# Minibinder designs against Hypericibacter dihydrodipicolinate reductase

The target is dihydrodipicolinate reductase from Hypericibacter, possibly a single domain of it.

Target sequence: MTRLRSALLAGMAVTVFAIPATLQASPKGVQEILMGSEIQRLIVGHTLTGQTLKRGEFSDSYKTDGTFEGAGYSGTWTIQNNALCFEIKGQPDSKGCWQFGRDGNGFQLISEGKIVGAGSTAKANPDDL

Starting binder: MVEDIITLFKGFKKSKAPKPARRAQARFILYLIREALKTAPKEDAAILKRYSTEIQRFLRENP

Predicted complex (target, then binder):
Amino acid sequence: MTRLRSALLAGMAVTVFAIPATLQASPKGVQEILMGSEIQRLIVGHTLTGQTLKRGEFSDSYKTDGTFEGAGYSGTWTIQNNALCFEIKGQPDSKGCWQFGRDGNGFQLISEGKIVGAGSTAKANPDDL
Amino acid sequence: MVEDIITLFKGFKKSKAPKPARRAQARFILYLIREALKTAPKEDAAILKRYSTEIQRFLRENP
């Protein structure tokens, strides 16, 4: 006994709301927000040195395997929604995400639409690759 | 807010980071100073303006 379904969902009138394309404005002082692929290129095989309100000065080396290392600590990272998301091992309160903005030869770190830090990169020691 | 800026500024002065990172830190602290000056009382504003002067000198001397 076959259930009779004329399941042709034909003629659905999609009411297209012409939502005005309101591009979310960049945070003040940021010229360009990096896409996730650009963040990955910036950090993998590099040491990020900078400071944030939360961490103060840091110097973290990023690896292709989704880990990073700093002075006496390590952690994990991923790219999600054009942001670098991270957690220091054993420190659940360290969990967070940064968007990146270009700033000359460096970058700005952005969280929740606000600039929360800044830094620059350099190639990591070959032994870390 | 001012206490955080003082802490960051002291760290900046002691930093041994490469010049590109120190310049980035300097611009970040200037950003925070500008935000803080919008609402700072007189005594805090004096400290912030002094720090701003020192950081702007650093940026001029370290292009």

Every structure and effect described here is a computed prediction, with no laboratory measurement behind it.

## Design 1: L32I

Binder L32, in helix 2, rests against target L53. Predicted engagement of the target wanes with L32I.

I32 holds no steady contact, and binder R27 loses its packing against target D103, although binder L8 picks up L53. Isoleucine branches closer to the backbone and may not reach as leucine does.

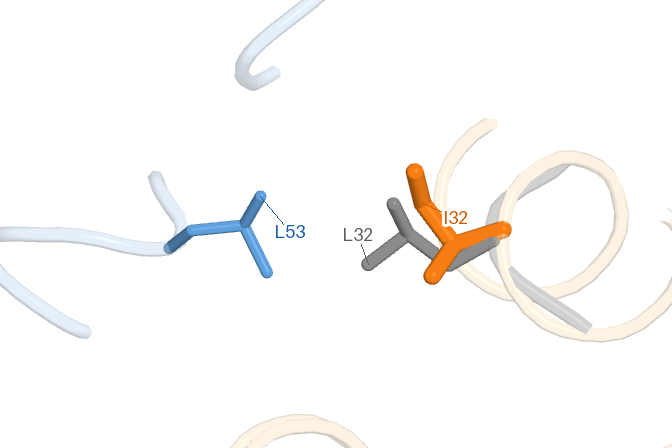
L32I beside target L53, with the old side chain gray, the new one orange and target residues blue. In every panel, a dashed line is a polar contact in that particular model; the text goes by what most predictions agree on, which may be fewer bonds.

## Design 2: A21N and A24W

In helix 2, binder A21 touches target T49 and makes a backbone hydrogen bond to S120, while binder A24 lies against target A118 and G119. With both replacements, predicted binding appears greatly diminished.

The model finds no reliable placement. Both alanines sit close to the target, so crowding is plausible, but either replacement could be responsible.

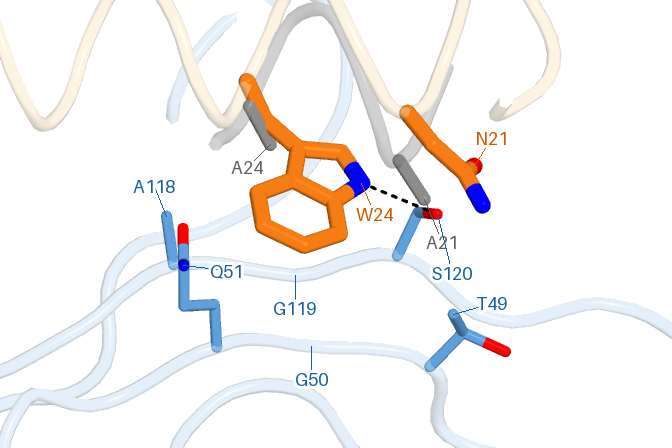
A21N and A24W with target T49, A118, G119 and S120.

## Design 3: F28P

Binder F28, in helix 2, covers target Q51, T52 and the strand from I115 to A118. Judged against the incumbent, F28P confers much weaker predicted binding.

The docking becomes uncertain. Proline removes a broad nonpolar surface and, lacking a backbone NH, probably distorts the helix.

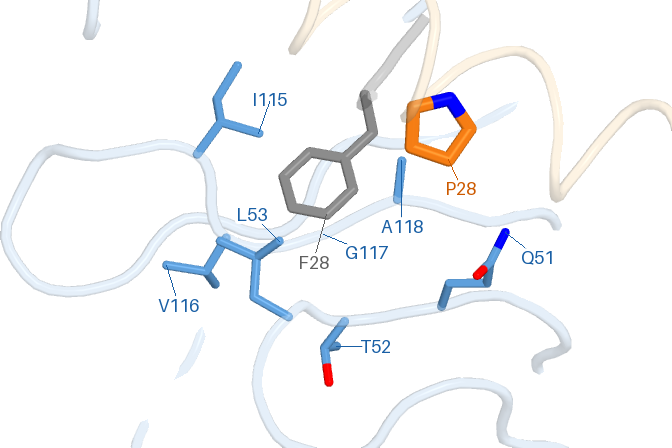
F28P with target Q51, T52 and I115 to A118.

## Design 4: R27E

Binder R27, in helix 2, lies against target D103, forming a salt bridge with it and a hydrogen bond to its backbone. The predicted outcome of R27E is a large loss of engagement.

No dependable complex emerges. Glutamate can supply neither bond and would likely repel the aspartate.

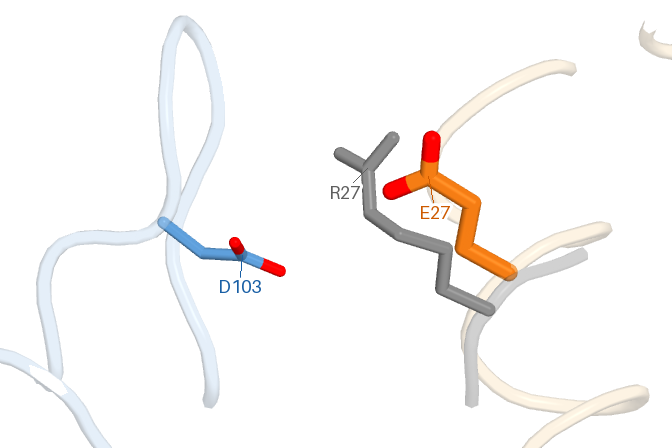
R27E with target D103.

## Design 5: S15G

Binder S15, in the loop between helices 1 and 2, hydrogen-bonds to target E57. For the binder carrying S15G, predicted association is strongly disfavored relative to the incumbent.

The binder has no clear placement. Glycine removes the hydroxyl and adds flexibility, and either could unsettle the loop.

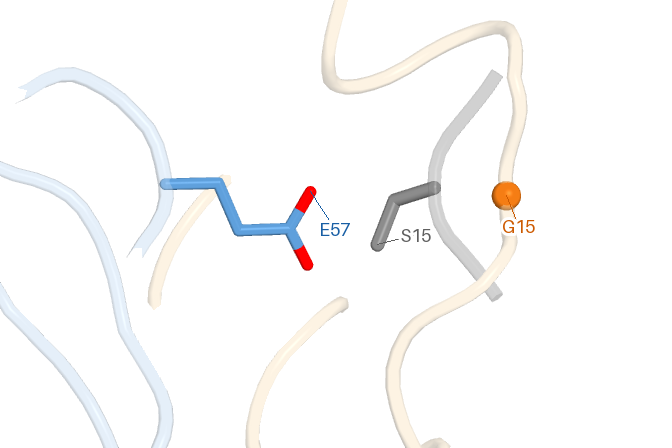
S15G near target E57, with the variant laid onto the earlier design's pose.

## Design 6: G11Y

Binder G11, in helix 1, only grazes target E57. Modelled engagement by the G11Y variant weakens.

Y11 meets target G56, and binder L8 gains contact with target L53. These added contacts do not explain the decline.

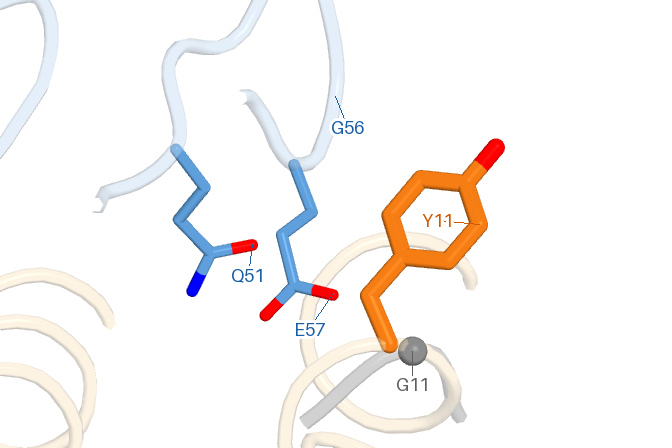
G11Y with target Q51, G56 and E57.

## Design 7: F28Y

This replacement adds a hydroxyl to the binder ring covering target Q51, T52 and I115 to A118. In its presence, predicted binding appears sharply diminished.

The model cannot settle on an arrangement. The site may lack room for the hydroxyl, or bury it without a hydrogen-bond partner.

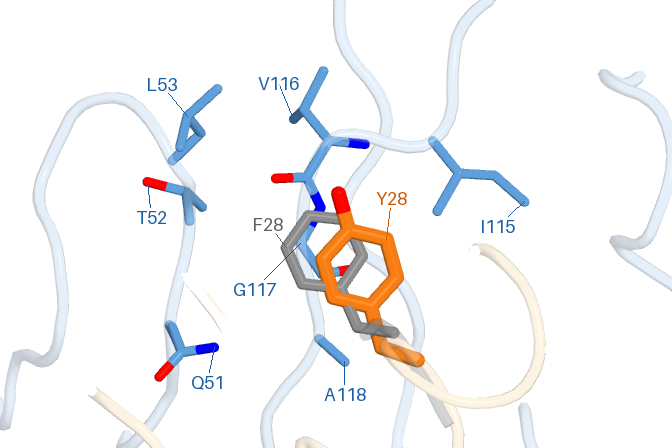
F28Y with target Q51, T52 and I115 to A118.

## Design 8: F28L

Leucine replaces the same binder ring over target Q51, T52 and I115 to A118. Judged against the incumbent, F28L confers improved predicted binding and is carried forward.

L28 touches only target I115, G117 and A118, and the binder shifts. In helix 1, D4 and T7 reach target L53, and D4 forms a salt bridge with target K114. Binder A24 gives up target A118, and binder Y31 gives up I115. A smaller nonpolar side chain that still suits a helix seems to let helix 1 settle against the target.

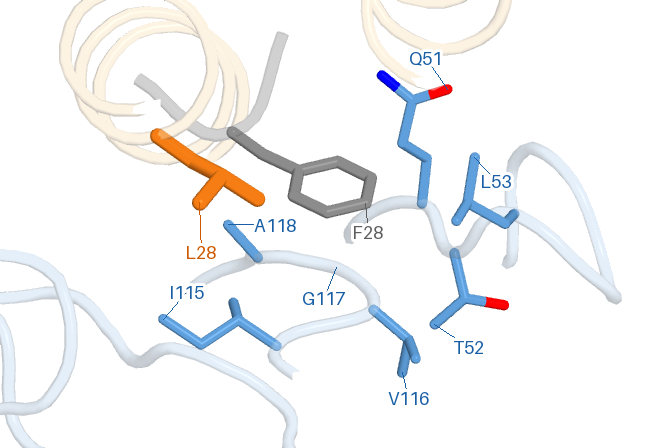
F28L with target Q51, L53 and I115 to A118.

## Design 9: A24K

Binder A24 now lies against target G119. The predicted outcome of A24K is a large loss.

No trustworthy complex is found. Facing a glycine, this position approaches the target's backbone closely, probably leaving too little room for lysine.

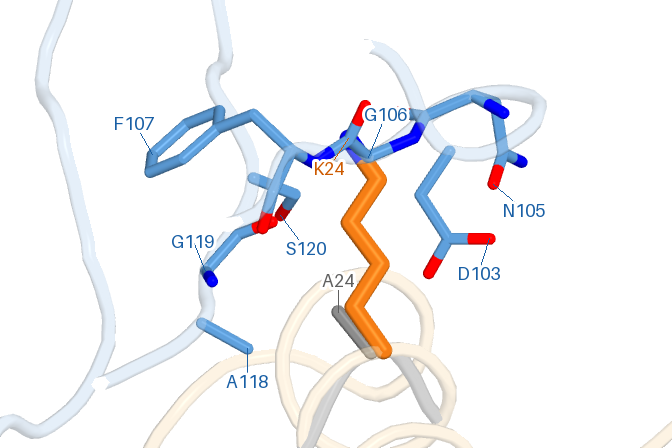
A24K near target D103, A118 and G119, with the variant laid onto the earlier design's pose.

## Design 10: I6V and P20E

Binder I6, in helix 1, has no steady target contact, and P20, in helix 2, brushes target S120. With both replacements, predicted association is favored over the incumbent, and both are kept.

V6 also lacks steady contact, E20 lightly touches target N105 and S120, and binder A17 loses a backbone hydrogen bond to target E57. The contacts do not explain the gain, and neither replacement can be credited alone.

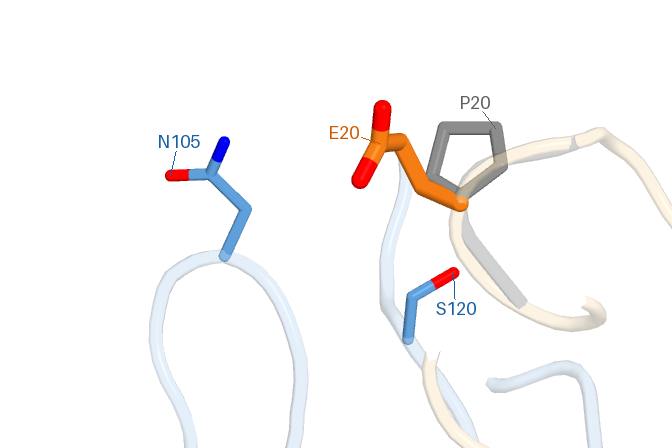
P20E with target N105 and S120, with the old binder laid onto the new pose.

## Design 11: A24S and R27K

Binder A24 touches target G119, while R27 holds target D103 through packing, a salt bridge and a hydrogen bond to its backbone. Predicted engagement by this variant wanes steeply.

S24 contacts target A118 and G119 and hydrogen-bonds to the G119 backbone, but K27 retains only the salt bridge. The links from binder D4 to target K114 and the hydrogen bond from binder Q25 to target Q51 also disappear. Lysine may be a poor substitute for arginine's branched set of donors, though serine could share the blame.

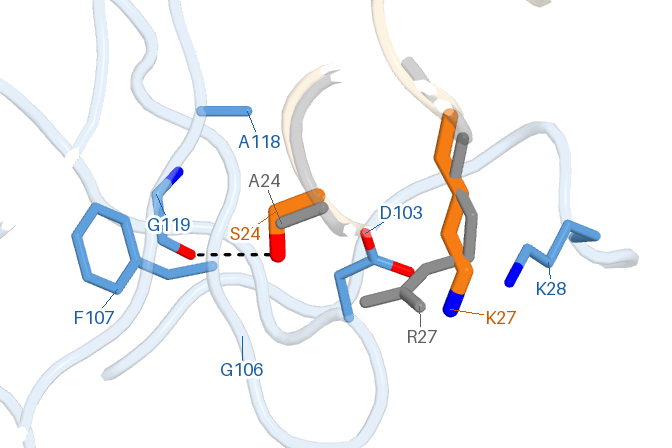
A24S and R27K with target D103, A118 and G119.

## Design 12: Q25R and L28A

Binder Q25, in helix 2, rests against and hydrogen-bonds to target Q51, and L28 covers target I115, G117 and A118. With these replacements, predicted binding appears severely diminished.

The placement is unresolved. Alanine may leave a gap over the strand, or arginine may fit poorly beside Q51.

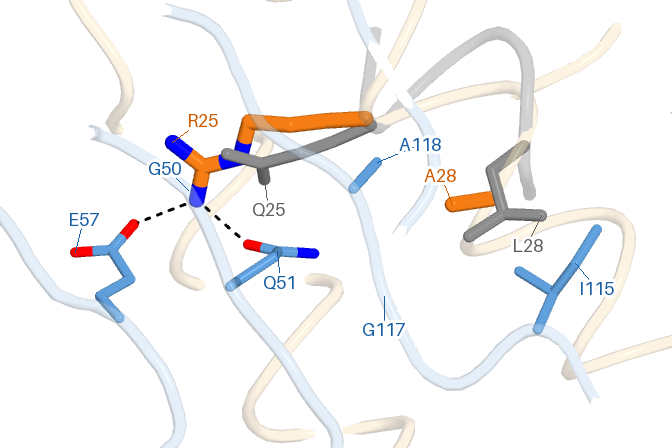
Q25R and L28A with target Q51, I115, G117 and A118.

## Design 13: F12W and L28F

Binder F12, in helix 1, skims target Q51, while L28 sits over target I115, G117 and A118. Judged against the incumbent, the pair confers diminished predicted binding.

W12 still only skims Q51. F28 spreads onto target Q51, L53 and V116, but the binder loses the D4 salt bridge to K114, the T7 contact with L53 and the Q25 hydrogen bond to Q51. This partly undoes the gains of design 8, suggesting the ring at 28 is involved, although F12W may contribute.

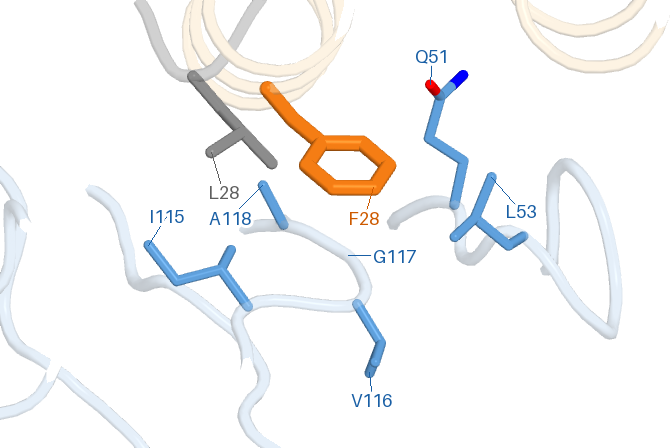
L28F with target Q51, L53 and I115 to A118.

## Design 14: D4E and Q25R

Binder D4 touches target L53 and pairs with K114, while binder Q25 bonds to target Q51. The predicted outcome of replacing both is a large loss.

The model offers no reliable docking. Q25R also appears in design 12, which casts suspicion on it, but the longer E4 could instead disturb the fit beside L53 and K114.

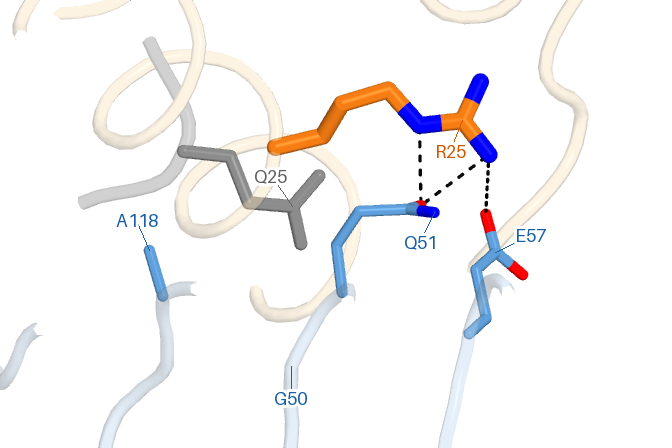
Q25R with target G50, Q51 and E57.

## Design 15: L28F

Binder L28, over target I115, G117 and A118, alone reverts to phenylalanine. Predicted association is disfavored relative to the incumbent.

The binder shifts as F28 extends onto target Q51, T52, L53 and V116. Binder A24 and Y31 regain target A118 and I115, respectively, but D4 and T7 leave target L53 and the K114 salt bridge breaks. This supports the inference that the ring's wider footprint costs helix 1 its hold.

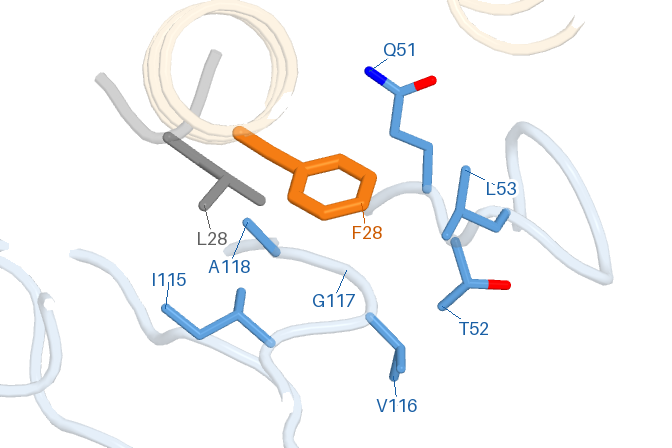
L28F with target Q51 to L53 and I115 to A118.

## Design 16: Q25M

Binder Q25 lies against target Q51 and hydrogen-bonds to it. Predicted engagement by the Q25M variant intensifies, making it the incumbent.

M25 gives up the hydrogen bond but rests on both target G50 and Q51, and binder E35 gains a salt bridge with target K28. A flexible, uncharged side chain may fit this stretch of strand well enough to outweigh the lost bond.

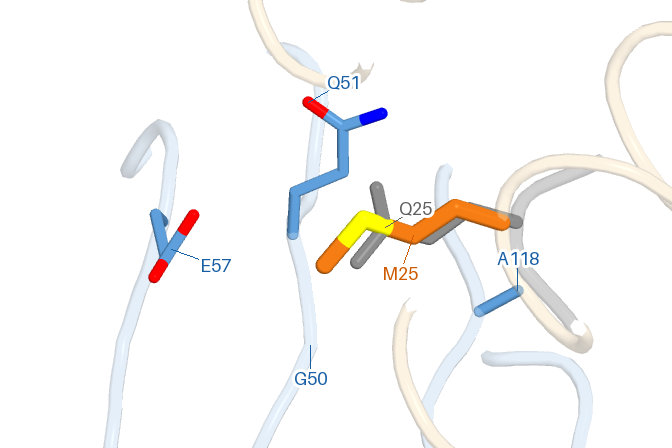
Q25M with target G50 and Q51.

## Design 17: A21H

Binder A21 touches target T49, and its backbone hydrogen-bonds to target S120. In the presence of A21H, predicted binding appears greatly diminished.

No convincing placement remains. The histidine ring probably prevents the close approach that the backbone bond requires, as asparagine may have done in design 2.

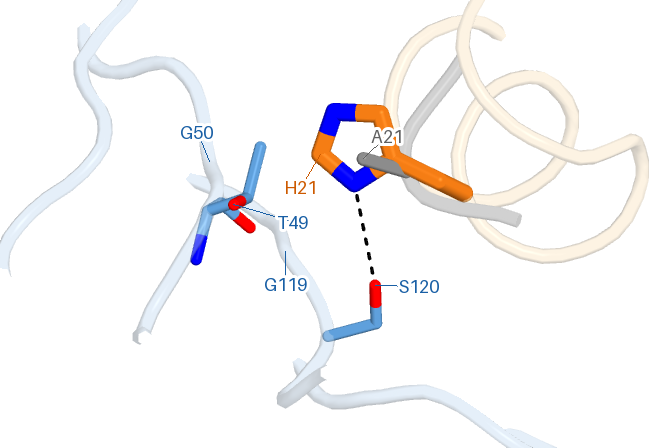
A21H with target T49, G50, G119 and S120.

## What the target wants

The best binder is design 16, which carries I6V, P20E, Q25M and F28L. It has a confidently modelled interface and is predicted to bind far better than the starting design.

Final binder: MVEDIVTLFKGFKKSKAPKEARRAMARLILYLIREALKTAPKEDAAILKRYSTEIQRFLRENP

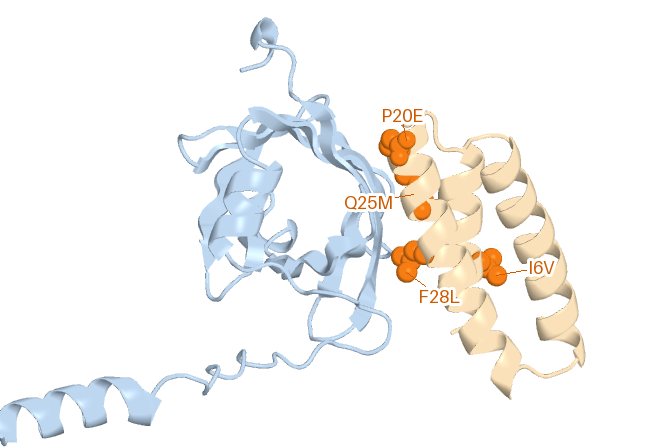
The final complex, with the target pale blue, the binder pale orange and side chains that differ from the start as orange spheres.

The predictions favor helix 2 lying close against the target's strands. Binder positions 21 and 24 suit alanine, facing target T49, S120 and G119. Position 28 suits leucine over target I115, G117 and A118, and position 25 suits methionine over G50 and Q51. Helix 1 adds D4, T7 and L8 against target L53, with L8 also making a backbone hydrogen bond to Q51.

The favored polar anchors are binder R27 to target D103 and binder S15 to target E57. The final model also pairs binder D4, E20 and E35 with target K114, N105 and K28, though their individual worth is untested.

The predictions disfavor bulk at binder positions 21 and 24, an acid at 27, glycine at 15, and aromatic rings or proline at 28. Tyrosine at 11 and isoleucine at 32 carry smaller penalties, while arginine at 25 is suspect only from paired replacements. At position 28, the side chain that lets both helices engage is favored over the one with the widest footprint.